Interviewer: The target is a bacterial XRE family transcriptional regulator: MFKEKFAKNLRDIRKSRKLTQEQLAELVGVDFRYISLLENAKSFPSCDLIEKLVKALNINYSELFAFDEDLSREEIENRLGELIKFISDKNLKILYNIAKEI

The starting minibinder is: SSAIEKLVERGGEIFRKNPPINFQFLYVLPLLMKLLRGKATKEDLKEIVEVLEIMEELAKQEGLEEIAKEIREAKEEVEKKLQ

Predicted starting complex, target first:
């Protein structure tokens, strides 16, 4: 489920930065028990806290929501197929030209 | 058009201005499309409801009441399909 995927990704990013839950909590200005709740999928952060997490971990929003490490090729192809239907014609042409060169 | 269709059609423009909510929309969008094509499983519907519930709550916290209403209406439509 979405909250579990978010929680695991947040934990993995925090550990990759060599931060404890308490150290991350201090950086974003919350009680460490709240970081524990987030990492156990018992809560989900506010927009303000999401922004603070992005800044404290020195990542962008897409990295915080990147749960796709174990996706099969078929799953990635299917998700791409759905997403390209909603990008602008301009951005679709840019994506196509990039895809041709890789 | 249904509330689900309306959210899919308008979501990209609505949510682009709020990155935290927008990335949740981008996550759920393939599931919503699967639903509109009649291919969503019961587990897909449960995940859609979970994400839309979070998006609704975040929109309310941000003072985006009309957007929160649109999300809630789509969520309620999905919930009816689980009943």
């Amino acid at each position: 489920m979405f909250k579990e995927k978010f929680a695991k990704n947040l934990r993995d990013i925090r550990k990759s930065r060599k931060l404890t839950q308490e150290q991350l909590a201090e950086l974003v200005g919350v009680d460490f028990r709240y970081i524990s709740l987030l990492e156990n999928a018992k809560s989900f952060p506010s927009c303000d806290l999401i922004e603070k997490l992005v800044k404290a971990l020195n990542i962008n929003y897409s990295e915080l929501f990147a749960f796709d490490e174990d996706l099969s090729r078929e799953e990635i192809e299917n998700r791409l197929g759905e997403l390209i239907k909603f990008i602008s014609d301009k951005n679709l042409k840019i994506l196509y030209n990039i895809a041709k060169e890789i | 058009s249904s509330a689900i269709e309306k959210l899919v059609e308008r979501g990209g423009e609505i949510f682009r201005k709020n990155p935290p909510i927008n990335f949740q929309f981008l996550y759920v969008l393939p599931l919503l499309m699967k639903l509109l094509r009649g291919k969503a499983t019961k587990e897909d519907l449960k995940e859609i409801v979970e994400v839309l519930e979070i998006m609704e709550e975040l929109a309310k916290q941000e003072g985006l009441e009309e957007i929160a209403k649109e999300i809630r209406e789509a969520k309620e439509e999905v919930e009816k399909k689980l009943q």

Designer: Every structure and binding outcome here is computed rather than measured.

Interviewer: Would Pro19Met, Ile54Phe and Leu58Asn make the binder better?

Designer: Probably not; it looks far worse. In helix 2, Pro19 rests against target Tyr61, while Ile54 and Leu58 in helix 3 share target Phe44. The mutant has no reliable pose. Crowding or lost hydrophobic contact could be responsible, but no single replacement can be blamed.

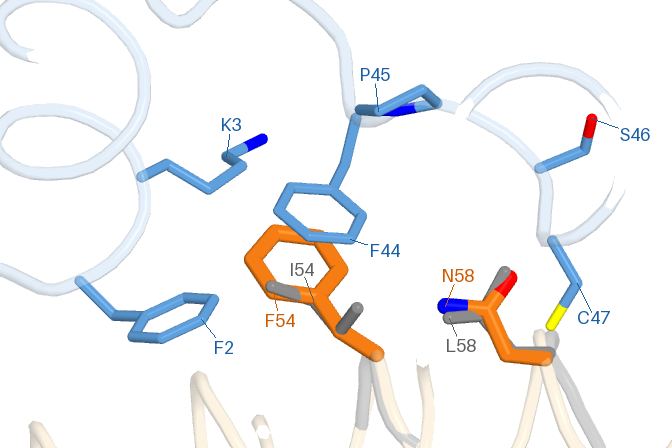
Leu58Asn and Ile54Phe overlaid on the earlier pose near target Phe2 and Phe44, with old side chains gray, new ones orange and target residues blue. These views use one predicted model apiece and draw its polar contacts as dashes; some don't hold up in repeat predictions, and the text doesn't count them.

Interviewer: Before I order Leu26Met, Arg37Lys and Glu50Val, do they hurt binding?

Designer: Yes, predicted binding suffers badly. In helix 2, Leu26 meets target Leu83 and Arg37 pairs with target Glu82. Glu50, in helix 3, hydrogen-bonds to the backbone of target Phe2 and Lys3. Valine's side chain cannot do that, which may contribute, though the mutant's placement is uncertain.

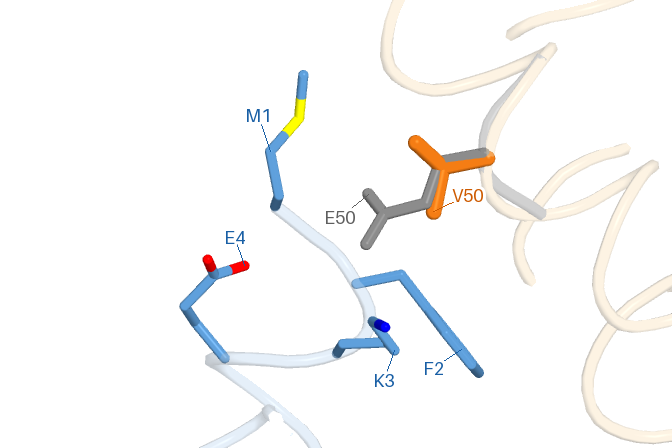
Glu50Val overlaid on the earlier pose beside target Met1, Phe2 and Lys3.

Interviewer: Predict the consequence of Asn18Met, Glu43Arg and Glu47Ile for target engagement.

Designer: Probably weaker engagement. Binder positions 18, in a loop, and 43, in helix 3, lose only glancing contacts. Ile47, also in helix 3, still touches target Met1 but gives up the salt bridge to target Lys5, a plausible cost.

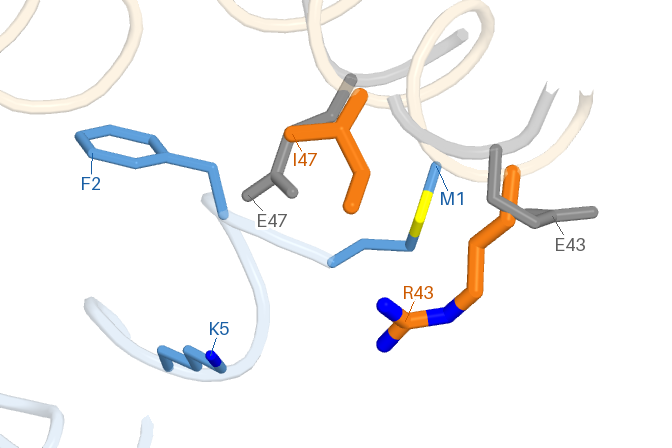
Glu47Ile and Glu43Arg with target Met1, Phe2 and Lys5.

Interviewer: Would a mutant with Lys46Gly, Glu47Asp and Val51Leu lose its grip?

Designer: Yes, its modelled grip loosens greatly, leaving no dependable pose. Along helix 3, Lys46 grazes target Met1, Glu47 pairs with target Lys5, and Val51 contacts target Phe2. Glycine may destabilize the helix, aspartate may fall short, and leucine may crowd.

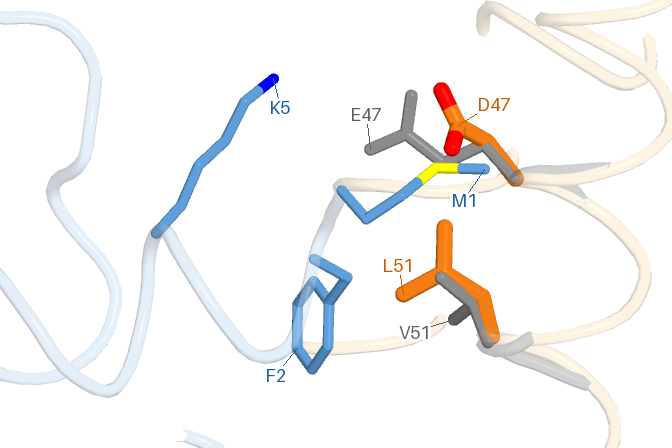
Glu47Asp and Val51Leu overlaid on the earlier pose near target Phe2 and Lys5.

Interviewer: I'm worried Glu47Gln might wreck binding. Should I be?

Designer: Binding is predicted to worsen. Glutamine keeps the contact with target Met1 but loses the salt bridge to Lys5. Since its size resembles glutamate's, the negative charge seems to matter.

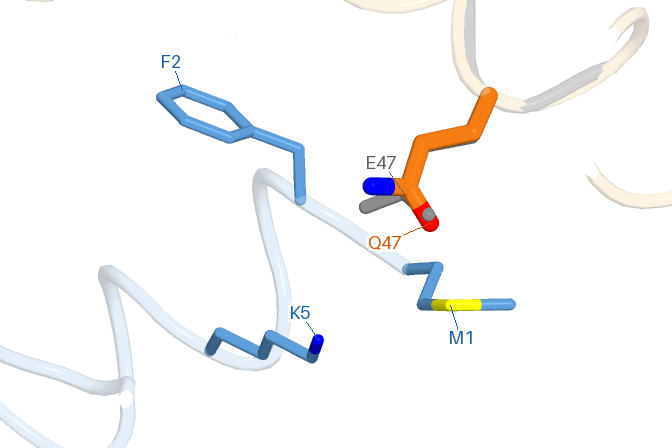
Glu47Gln beside target Met1 and Lys5.

Interviewer: Would Pro19Glu and Pro30Ile improve the binder?

Designer: Probably not; it looks much worse. These helix 2 prolines lie against target Tyr61 and Glu82, respectively. Replacing them might alter packing or helix shape, but without a trustworthy pose the cause stays open.

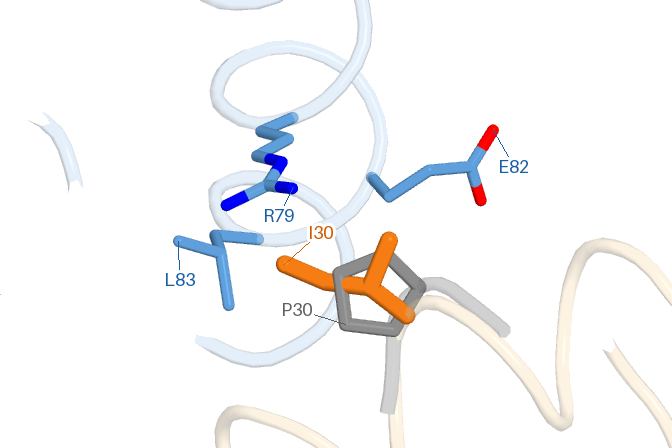
Pro30Ile overlaid on the earlier pose near target Glu82 and Leu83.

Interviewer: Before Glu13Lys goes on the order sheet, does it hurt binding?

Designer: No, the prediction is essentially neutral. Neither side chain at this helix 1 position steadily touches the target, which may explain the tolerance. The starting sequence remains the working design.

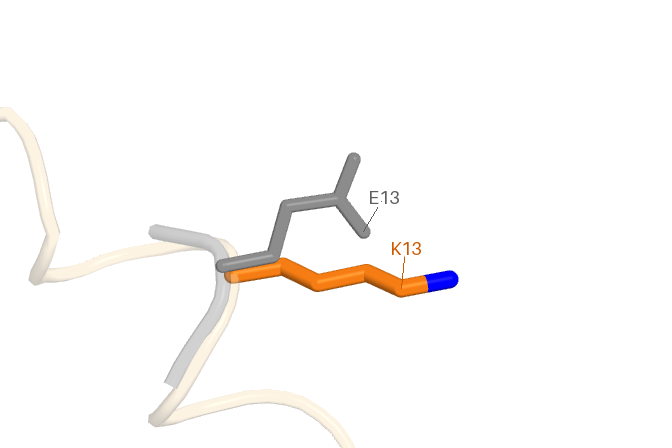
Glu13Lys, with no target residue close enough to draw.

Interviewer: What do you predict for engagement with Asn22Leu and Leu58His?

Designer: Probably stronger engagement, and both enter the working design. His58 keeps leucine's contacts with target Phe44, Ser46 and Cys47, and its polar ring can donate the new hydrogen bond to the target's Pro45 backbone. Binder position 22, in helix 2, has no steady contact either way. Helix 1 also gains backbone hydrogen bonds to target Asn91, so the credit cannot be assigned.

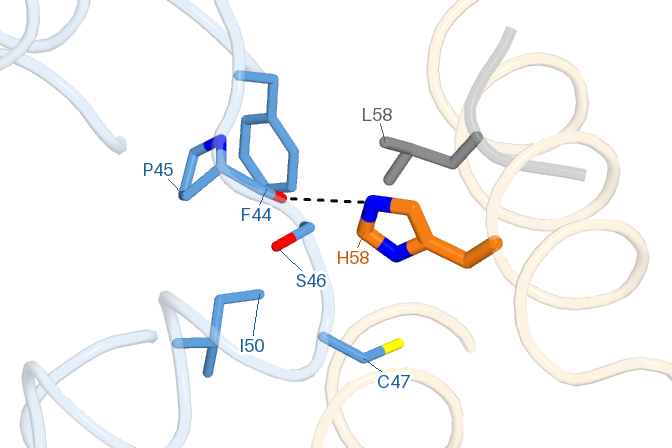
Leu58His with target Phe44, Pro45, Ser46 and Cys47.

Interviewer: If the Phe23Ile mutant were made, would it lose grip?

Designer: Yes, its predicted grip loosens sharply. Phe23, in helix 2, spans target Tyr61, Ser62 and Phe65. Isoleucine misses Ser62, and some contacts elsewhere disappear. A broad ring probably fits this aromatic patch better than a smaller, branched side chain.

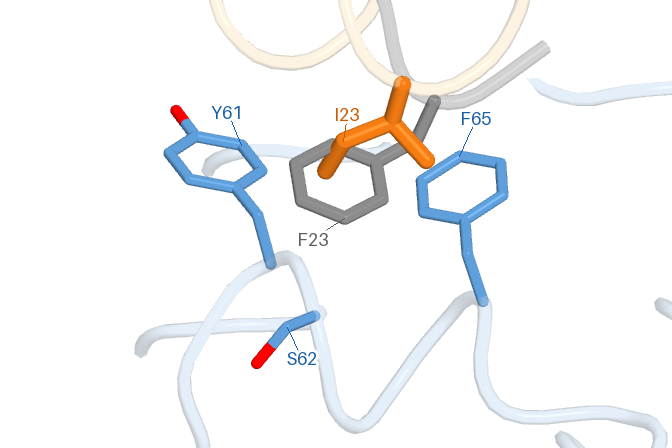
Phe23Ile against target Tyr61, Ser62 and Phe65.

Interviewer: Should I worry that Pro30Asn might wreck binding?

Designer: No, it seems to leave predicted binding alone. In the working design Pro30 contacts target Leu83, whereas asparagine only brushes target Arg79. That packing appears dispensable, though proline stays.

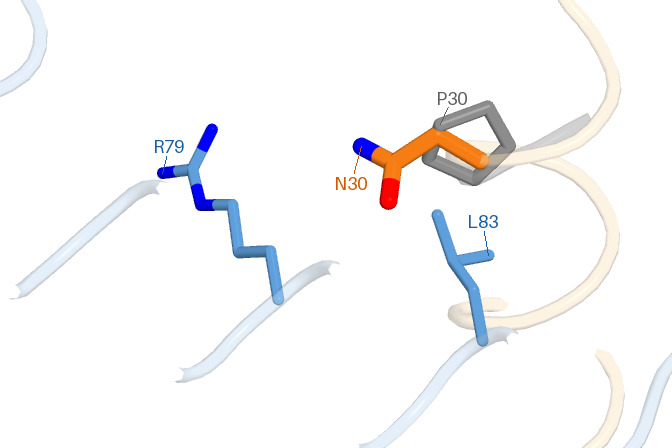
Pro30Asn near target Arg79 and Leu83.

Interviewer: Would Gln24Glu make the binder better?

Designer: Probably not; it looks unchanged. This helix 2 residue keeps touching target Phe65 and adds Phe2, but helix 1 loses its bonds to target Asn91. The effects may cancel, and glutamine stays.

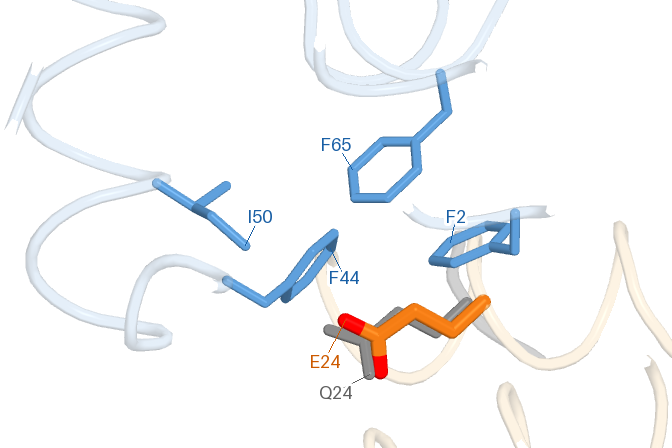
Gln24Glu among target Phe2, Phe44 and Phe65.

Interviewer: Before I order Pro20Glu with His58Ile, does the pair hurt binding?

Designer: Yes, computed binding suffers severely, and no convincing pose emerges. Pro20, in helix 2, nestles among target Cys47, Ile50 and Tyr61, where a charge is probably unwelcome. Isoleucine also cannot supply histidine's hydrogen bond. Either could contribute.

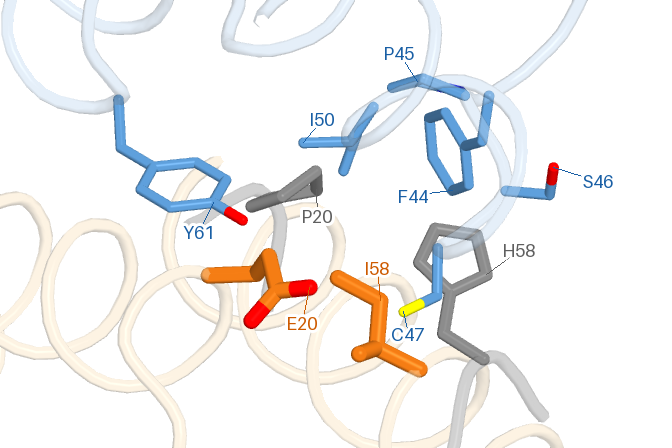
Pro20Glu and His58Ile with target Pro45, Cys47, Ile50 and Tyr61.

Interviewer: Predict what Gly12Lys does to engagement.

Designer: It probably strengthens it, and joins the working design. This helix 1 position trades a backbone hydrogen bond to target Asn91 for packing against target Phe86. Lysine's long hydrocarbon stem plausibly offers surface that glycine lacks.

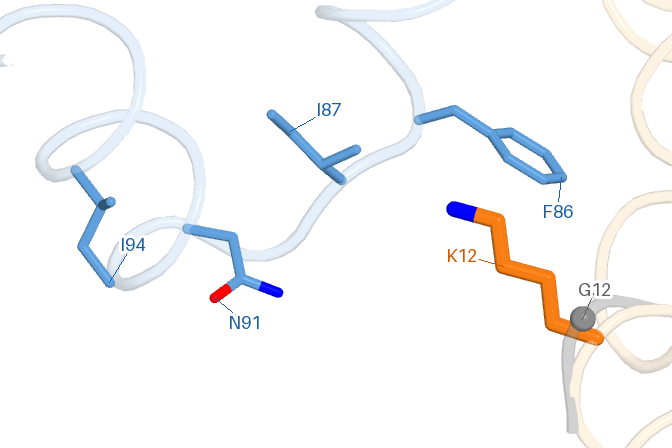
Gly12Lys near target Phe86 and Asn91.

Interviewer: Would a Lys46Glu mutant lose grip?

Designer: No, its expected grip stays about the same. Neither residue holds a steady target contact here, so the charge seems unimportant. Lysine is retained.

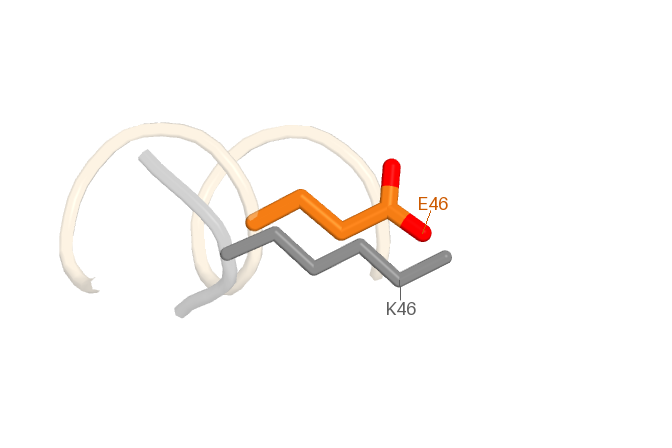
Lys46Glu, with no target residue within drawing range.

Interviewer: I'm worried about Lys12Leu, Ile21Met and Gln24Ile together. Should I be?

Designer: No, they are predicted to enhance binding, and all enter the working design. Position 12 moves from target Phe86 to Asn91 and Ile94. Met21, in helix 2, preserves the contact with target Cys47. Ile24 reaches target Phe2 and Phe44 as well as Phe65, an aromatic cluster that should suit a hydrophobic residue. Their individual contributions remain unresolved.

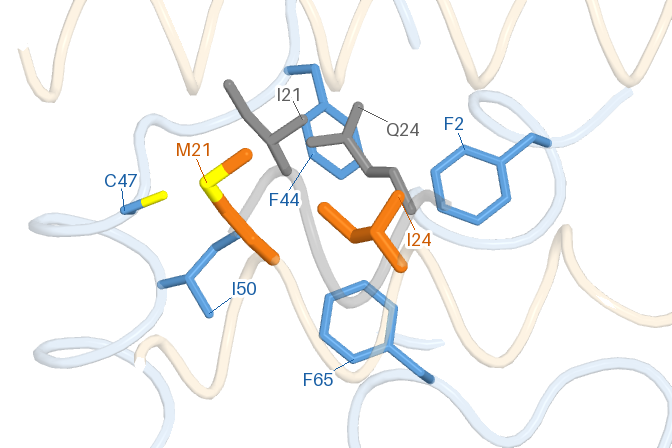
Gln24Ile and Ile21Met with target Phe2, Phe44, Cys47 and Phe65.

Interviewer: Would Leu12Gly make the binder better?

Designer: Probably not; it looks worse. Packing against target Asn91 and Ile94 vanishes, as do polar contacts from binder Glu9 and Glu13. Both lysine and leucine outperform glycine here, perhaps by supplying contact surface and steadying the helix.

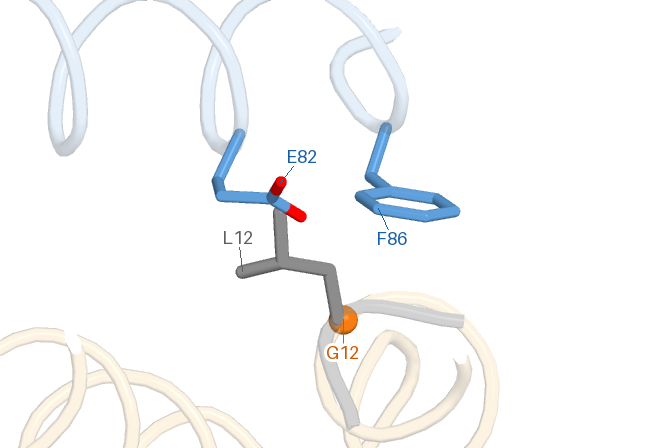
Leu12Gly, with the old binder overlaid on the new pose, near target Glu82 and Phe86.

Interviewer: Before I order Arg16Tyr with Glu50Tyr, do they hurt binding?

Designer: Yes, modelled binding suffers greatly. Position 16, in helix 1, loses only a faint touch on target Ile94. Tyr50 retains contact with target Met1 but loses the backbone hydrogen bonds to Phe2 and Lys3, and binder Glu47's salt bridge breaks. Disrupting that network is a likely explanation, though neither replacement is isolated.

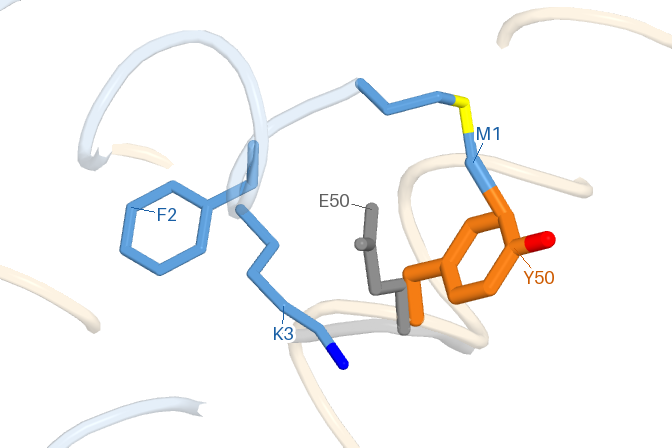
Glu50Tyr beside target Met1, Phe2 and Lys3.

Interviewer: Which design comes out best overall?

Designer: The one carrying Gly12Leu, Ile21Met, Asn22Leu, Gln24Ile and Leu58His, predicted to be far better than the start, with a confidently modelled interface: SSAIEKLVERGLEIFRKNPPMLFIFLYVLPLLMKLLRGKATKEDLKEIVEVLEIMEEHAKQEGLEEIAKEIREAKEEVEKKLQ

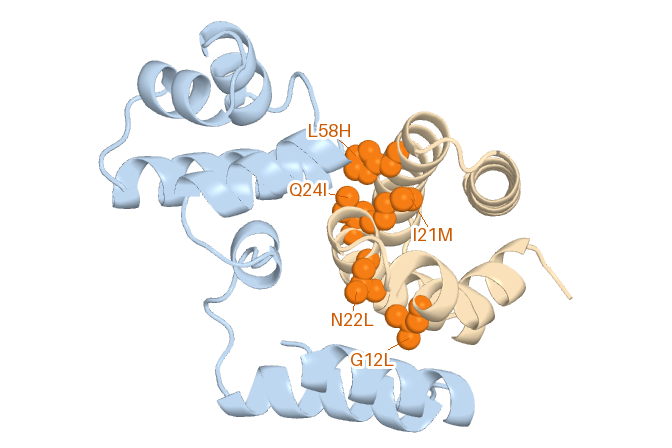
The final complex, with the target pale blue, the binder pale orange and side chains that differ from the start as orange spheres.

Interviewer: What does this target want from a binder?

Designer: The predictions favor a hydrophobic center on helix 2: an aromatic ring at 23 against target Tyr61 and Phe65, probably supported by compact Pro20 and nonpolar Ile24. On helix 1, they favor a substantial side chain at 12, such as leucine.

On helix 3, they favor glutamate at 47 for target Lys5. Evidence from combined replacements also supports Glu50 for the target's N-terminal backbone, Val51 and Ile54 against target Phe2, and His58 for both packing and hydrogen bonding near target Pro45.

They disfavor glycine at binder position 12, isoleucine at 23 and neutralizing 47, and, less certainly, a charge at 20 or losing the carboxylate at 50. Charge reversals away from the interface bring no predicted gain.